Nanobody design against a MarR family regulator

The target is a MarR family DNA-binding transcriptional regulator from Pseudarcicella hirudinis.

Target sequence: MTEDLKQKLMEFKSHRNKLMGRLLNKSYRYMSELANEYLSSLGYDGFKVGHLILLVNLDLDGTTNNELAKRANVTKQAMSKMVKELVEYGFIETAKHPKDARATIVTLTQAGGQFILDWKGCSLYIDKKIGEILGQEKLSVLKDILEELVTEVEAQGNNRPKFANDMQMVVKGNS

Starting nanobody, numbered sequentially along the chain: QVQLVESGGGLVQPGRSLRLSCAASGYSFGIMVAAWYRQAPGKQRELVASILVKKYPDYADSVKGRFTISRDNGKNTVYLQMNSLKPEDTAVYYCNVGARAYWGQGTQVTVSS

The predicted pose of the binder on its target:
Amino acid sequence: MTEDLKQKLMEFKSHRNKLMGRLLNKSYRYMSELANEYLSSLGYDGFKVGHLILLVNLDLDGTTNNELAKRANVTKQAMSKMVKELVEYGFIETAKHPKDARATIVTLTQAGGQFILDWKGCSLYIDKKIGEILGQEKLSVLKDILEELVTEVEAQGNNRPKFANDMQMVVKGNS
Amino acid sequence: QVQLVESGGGLVQPGRSLRLSCAASGYSFGIMVAAWYRQAPGKQRELVASILVKKYPDYADSVKGRFTISRDNGKNTVYLQMNSLKPEDTAVYYCNVGARAYWGQGTQVTVSS
């Protein structure tokens, strides 16, 4: 490794704490630790928190696999994997669409509904803990800023990259 | 793959108790919904009780107050305590895990004088 490259790497490391991606990743990890603590206390050990994006995008009457992937802005492959795992937990069921046998309808079970209510409690717990660190005014401003960013990105439509939500990050190996 | 083995069935007199056990092998099932179903001769299989984690049991109206579902995730086992048994409780009882994903072979419960 050349001395010039070494110097550039040292300068980068000294400033990397202000990189947006690093800040958001560390904040997400802390929130994930809080969620794990809360959900583990209720007995949900082994739940993959990133699968929540499927559950919160379900209509009570059911939703197709393709519509779920669209709403969640994830690949069909990522959604299919989430569906398979949540069926095994007993949180959702699948059936063939009555008018289109190629489509799969995903429906929430009683257990899946109860988990969503427990997740609401988890969200309140996370807000409480972060509010204790930042204070309520800063927390409110942070949420407003993040909401604005997400809203503007979602308004881009088909020109934006497809990601899992912020709790399910996928490293692209083939893009 | 999850394999389920029921035990604890048998012939008992009305008013007595039985405890069914369902041992799971394979993956950890602590987060999976566990349930007991039953099927009497000439009837459709019906849900008897289900449990989400250790905290949220649910029961068919016909068994509320008499049956208790529980689980021991350290032993990968779900239980059905059946008290005050009645002749109408006679059925093959099936353990189920993962809503409809995995089923046991069934255990016969017969309540007769």

All structures and binding outcomes here are computational predictions, and none has been measured.

Candidate 1 combines G30R, Y56S and A99V, and is predicted to be strongly damaging. In the baseline, binder G30 grazes target G43, Y56 packs against and hydrogen-bonds to target D118, and A99 rests on target G90. The mutant has no reliable pose, so added bulk at 30 or 99 cannot be separated from the loss of the tyrosine.

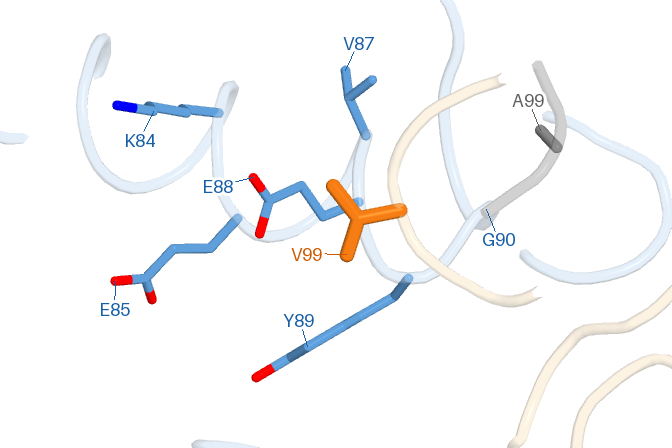
A99V laid onto the baseline pose near target E88, Y89 and G90, with the old side chain gray, the new one orange and target residues blue. Only one of the repeated predictions is pictured each time, with dashes for its possible hydrogen bonds; a bond that most other predictions lack is treated as absent in the text.

Candidate 2 carries V53I, Y56Q and R100K, and the prediction is again heavy damage. CDR2 residue V53 normally lies against target G43 and Y44, while R100 in CDR3 only brushes target E93. Isoleucine may crowd the target and glutamine lacks the aromatic ring, but no dependable complex emerges to test either idea.

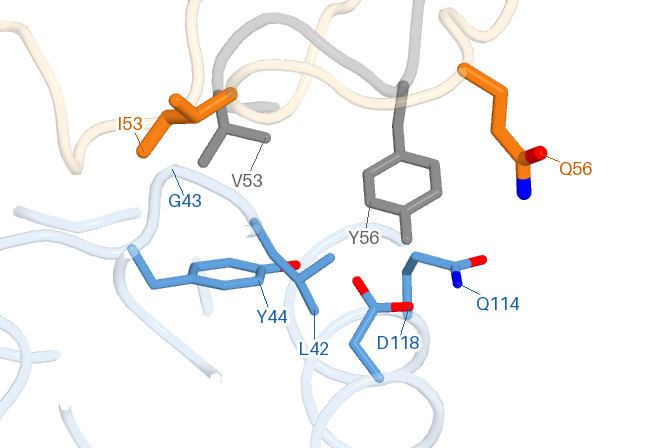
V53I and Y56Q with target G43, Y44, Q114 and D118.

Candidate 3, with Y56R, A99S and Y102W, is predicted to be severely damaging. It replaces two tyrosines that hydrogen-bond to target acids, Y56 to D118 and Y102 to E88. Arginine could in principle pair with D118, yet the model cannot place this combination with confidence.

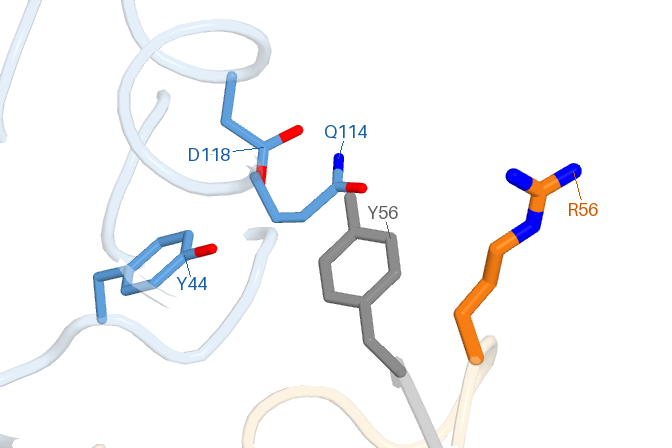
Y56R laid onto the baseline pose beside target Y44, Q114 and D118.

Candidate 4 makes Y56F alone, which is predicted to be highly damaging. Phenylalanine keeps the ring that packs against the target helix at Q114 and D118, but the pose becomes uncertain. Since only the hydroxyl is removed, its hydrogen bond to D118 probably matters, and losing this tyrosine may also contribute to the earlier results.

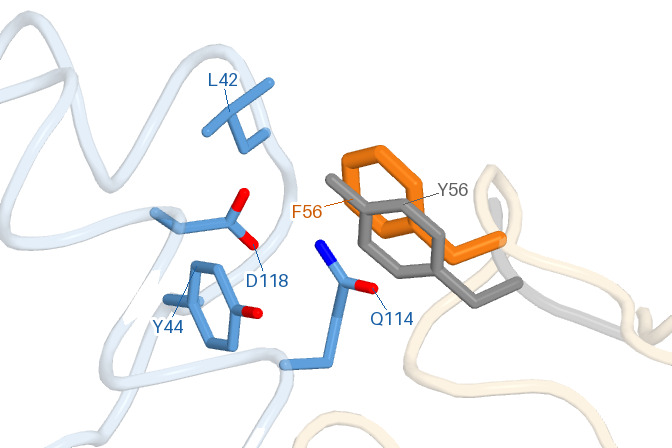
Y56F with target Y44, Q114 and D118.

Candidate 5 is V53N, and the predicted damage is large. A polar amide replaces the valine lying against target G43 and Y44, and no trustworthy pose remains. Asparagine may be hard to accommodate so close to this loop.

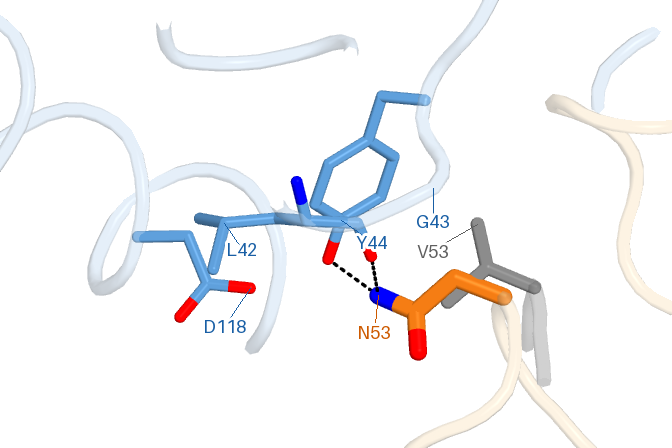
V53N with target L42, G43 and Y44.

Candidate 6 introduces G98K in CDR3 and is predicted to be very damaging. The glycine sits at the edge of contact with target V87 through G90. Although E88 offers an opposite charge, the lysine variant has no settled position, perhaps because there is too little room for a long side chain.

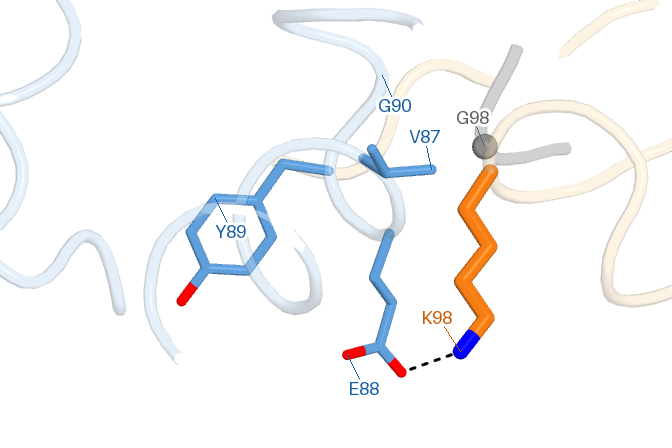
G98K with target V87, E88, Y89 and G90.

Candidate 7, K55V, is predicted to be damaging, though less so than the preceding mutations. Binder K55 packs against target L42, plausibly through its long aliphatic stem. Short, branched valine may not reach as well, but the modelled complex is too uncertain to show this.

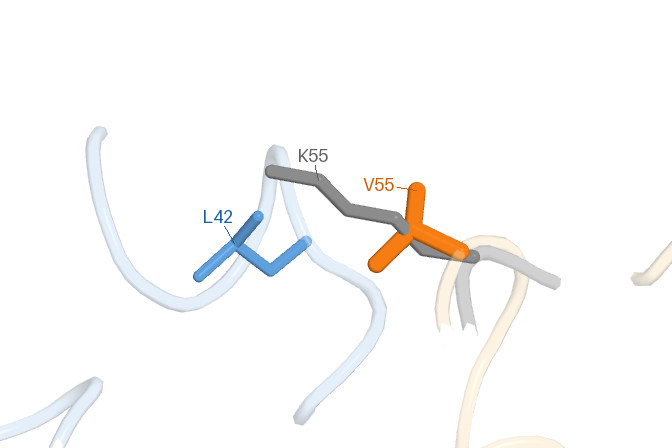
K55V beside target L42.

Candidate 8 tries L52Y, with strongly damaging predicted results. The CDR2 leucine nestles among target Y44, F91, A111 and Q114. Tyrosine yields no credible pose, suggesting that this largely hydrophobic recess does not suit a bigger ring with a polar tip.

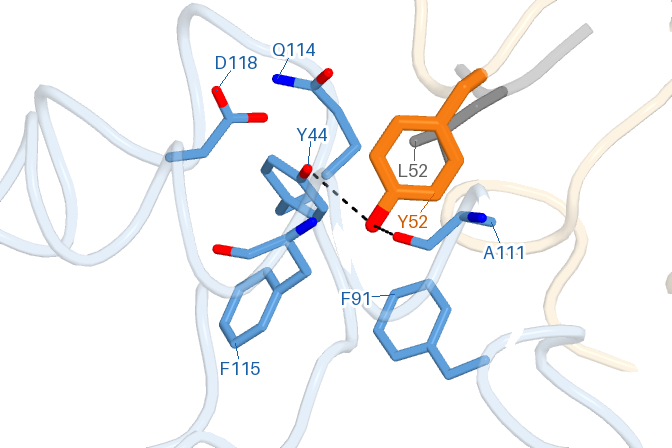
L52Y among target Y44, F91, A111 and Q114.

Candidate 9 makes V53G, which is predicted to be advantageous. Glycine gives up valine's packing and only skims target L42, G43 and Y44. Its neighbor K54, however, now packs on target L42 and forms a backbone hydrogen bond with it, and binder I31 gains a backbone hydrogen bond with target D45. Removing the side chain seems to let the main chains approach each other. This candidate becomes the baseline.

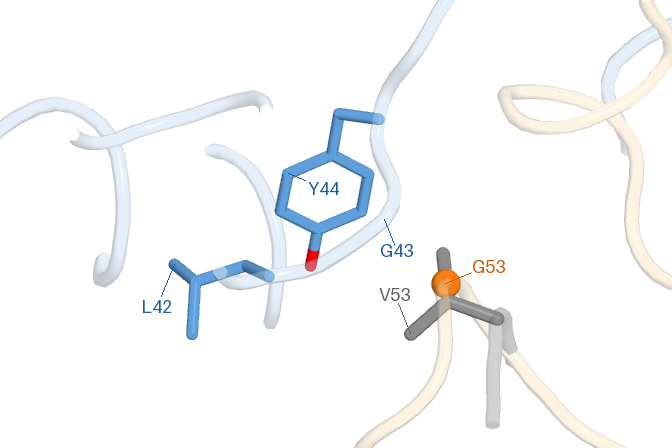
V53G with target L42, G43 and Y44.

Candidate 10 is I31V in CDR1, and it is predicted to be tolerated, with essentially no change. Valine keeps the packing against target Y44, G46, F47, Y89 and F91, along with the backbone bond to D45. The extra carbon of isoleucine apparently adds little. The baseline retains I31.

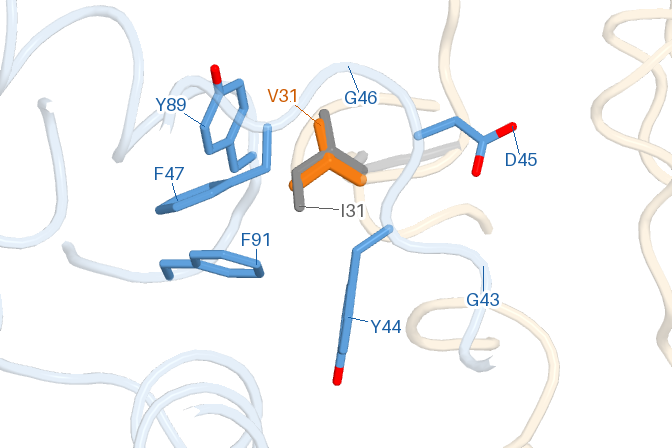
I31V with target Y44, D45, F47, Y89 and F91.

Candidate 11 brings together G53N, K55W and Y102F, a set predicted to be badly damaging. It restores a side chain at 53, puts a bulky ring where K55 meets target L42, and removes the hydroxyl that bonds Y102 to target E88. No convincing pose results, and any of these mutations could be responsible.

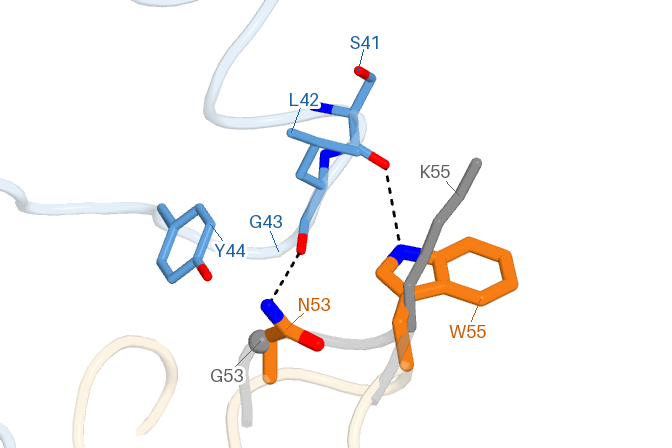
G53N and K55W with target S41, L42, G43 and Y44.

Candidate 12 alters CDR1 with Y27A, F29S and M32F, and the prediction is advantageous. Neither Y27 nor F29 had a steady target contact, and M32 lay against target E88 and Y89. The pose now shifts. F32 packs against target Y44 through F47, Y89 and F91, and makes a backbone hydrogen bond with Y89. It takes over part of the role of I31, which loses Y44, G46 and its bond to D45.

Binder S29 packs on target E85 and Y89, S28 and S29 both hydrogen-bond to target E88, and V2 packs against that glutamate while A27 just reaches it. A ring in an aromatic patch and hydroxyls beside an acid both make chemical sense, but no single mutation can be credited. All three enter the baseline.

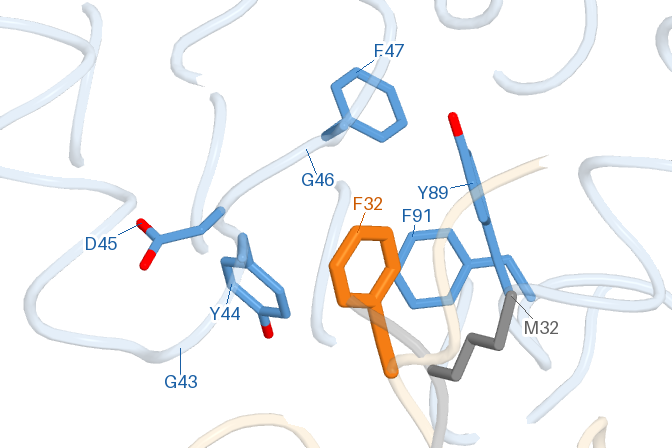
M32F with target Y44, D45, F47, Y89 and F91.

Candidate 13, P57I, is predicted to be advantageous. Neither residue at this CDR2 position touches the target steadily, although framework residue N73 gains packing against target D45. The contacts do not really explain the gain, which might come from relaxing the backbone next to Y56. P57I is carried forward.

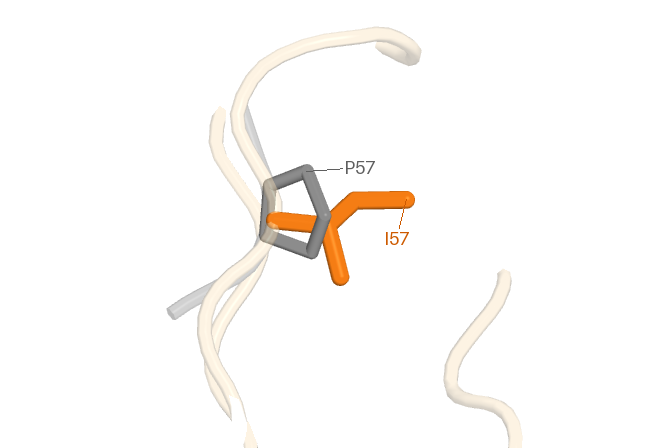
P57I, with no target residue close enough to be drawn.

Candidate 14 applies S29F, G30P and F32M, and severe damage is predicted. It reverses two of the CDR1 mutations, removing the serine beside target Y89 and the ring in the aromatic patch. The pose is no longer reliable. Proline also stiffens the loop where G30 skirted target E88 and Y89, so the reversions may not be the cause.

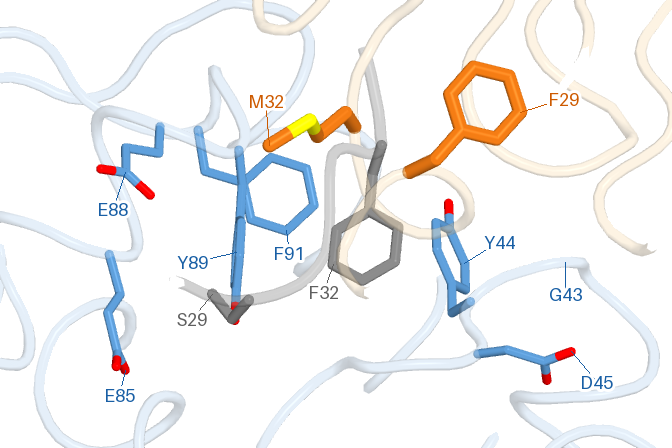
F32M and S29F with target Y44, D45, E88, Y89 and F91.

Candidate 15 combines F32W, V33M and K54T, and is predicted to be strongly damaging. W32 covers the same patch and hydrogen-bonds to the backbone of target D45, but positions 32 and 33 both lose their backbone bonds with target Y89. M33 keeps target A111 while giving up G90 and F91, and binder N73 leaves D45. T54 retains the L42 backbone bond and adds bonds to the main chain of target S41 and L42, but loses G43. The lost pairing with Y89 may outweigh these additions, though the mutations are not tested separately.

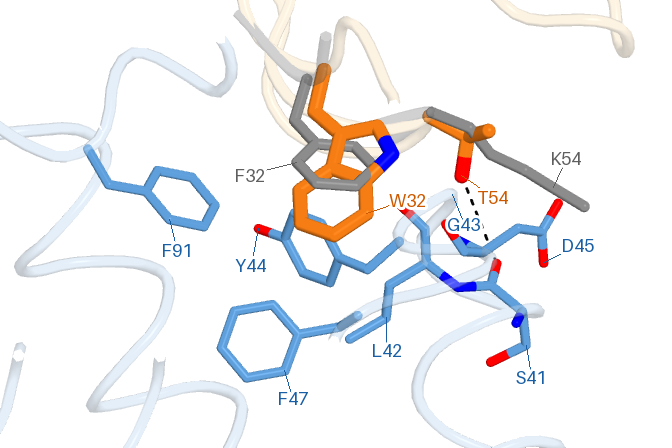
F32W and K54T with target S41, L42, Y44, D45, F47 and F91.

Candidate 16 makes G53N alone, and the predicted effect is heavily damaging. Asparagine packs on target G43 and Y44 and hydrogen-bonds to the backbone of L42, while binder K75 bonds to the backbone of G43. In exchange, binder K54 loses its packing and backbone bond with L42, and L52 loses target Y44. As with valine, a side chain here appears to obstruct the main-chain pairing that glycine allows.

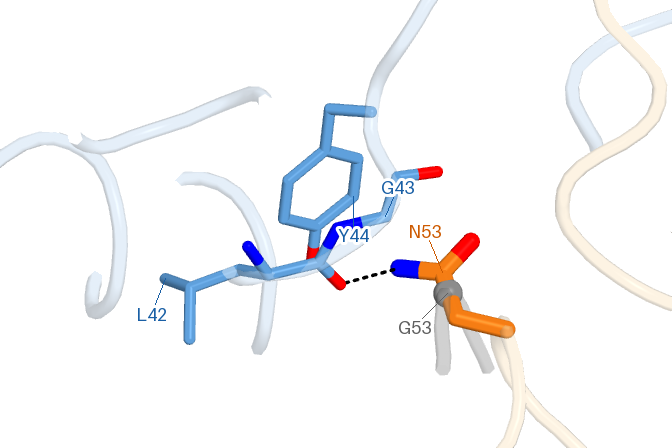
G53N with target L42, G43 and Y44.

The best design is candidate 13, which carries Y27A, F29S, M32F, V53G and P57I. Its predicted binding is far better than that of the starting nanobody, and its modelled interface is moderately confident.

Final sequence: QVQLVESGGGLVQPGRSLRLSCAASGASSGIFVAAWYRQAPGKQRELVASILGKKYIDYADSVKGRFTISRDNGKNTVYLQMNSLKPEDTAVYYCNVGARAYWGQGTQVTVSS

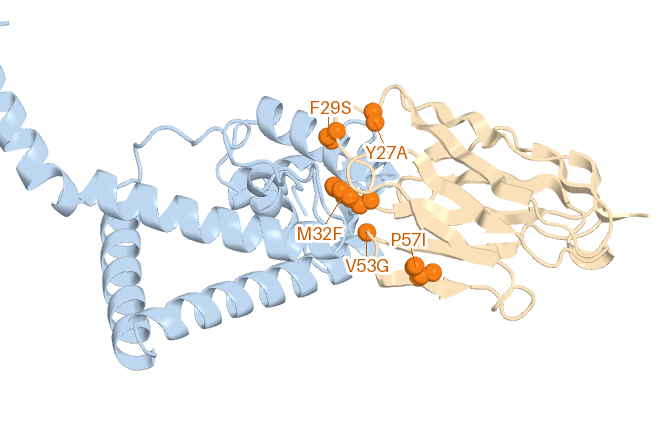
The whole final complex, with the target pale blue, the binder pale orange and side chains that differ from the start as orange spheres.

Against this target, the predictions favor close backbone pairing supported by well-fitted hydrophobic side chains. Binder F32 fills the patch around target Y44, F47, Y89 and F91, and both it and V33 pair with the Y89 backbone. In CDR2, the preferred arrangement is leucine at 52 against target Y44 and A111, glycine at 53 so that K54 can pair with target L42, lysine at 55, and tyrosine at 56 to hydrogen-bond to target Q114 and D118. Isoleucine is favored over proline at 57, for reasons that remain unclear. Small polar residues at 28 and 29 appear to suit the target's E88 and Y89, while framework R71 and N73 hydrogen-bond to target G43 and D45.

The predictions argue against removing the Y56 hydroxyl, placing valine or asparagine at 53, enlarging L52 to tyrosine, shortening K55 to valine or putting lysine at 98. New hydrogen bonds also appear to be a poor trade when they cost the backbone pairing with target L42 or Y89.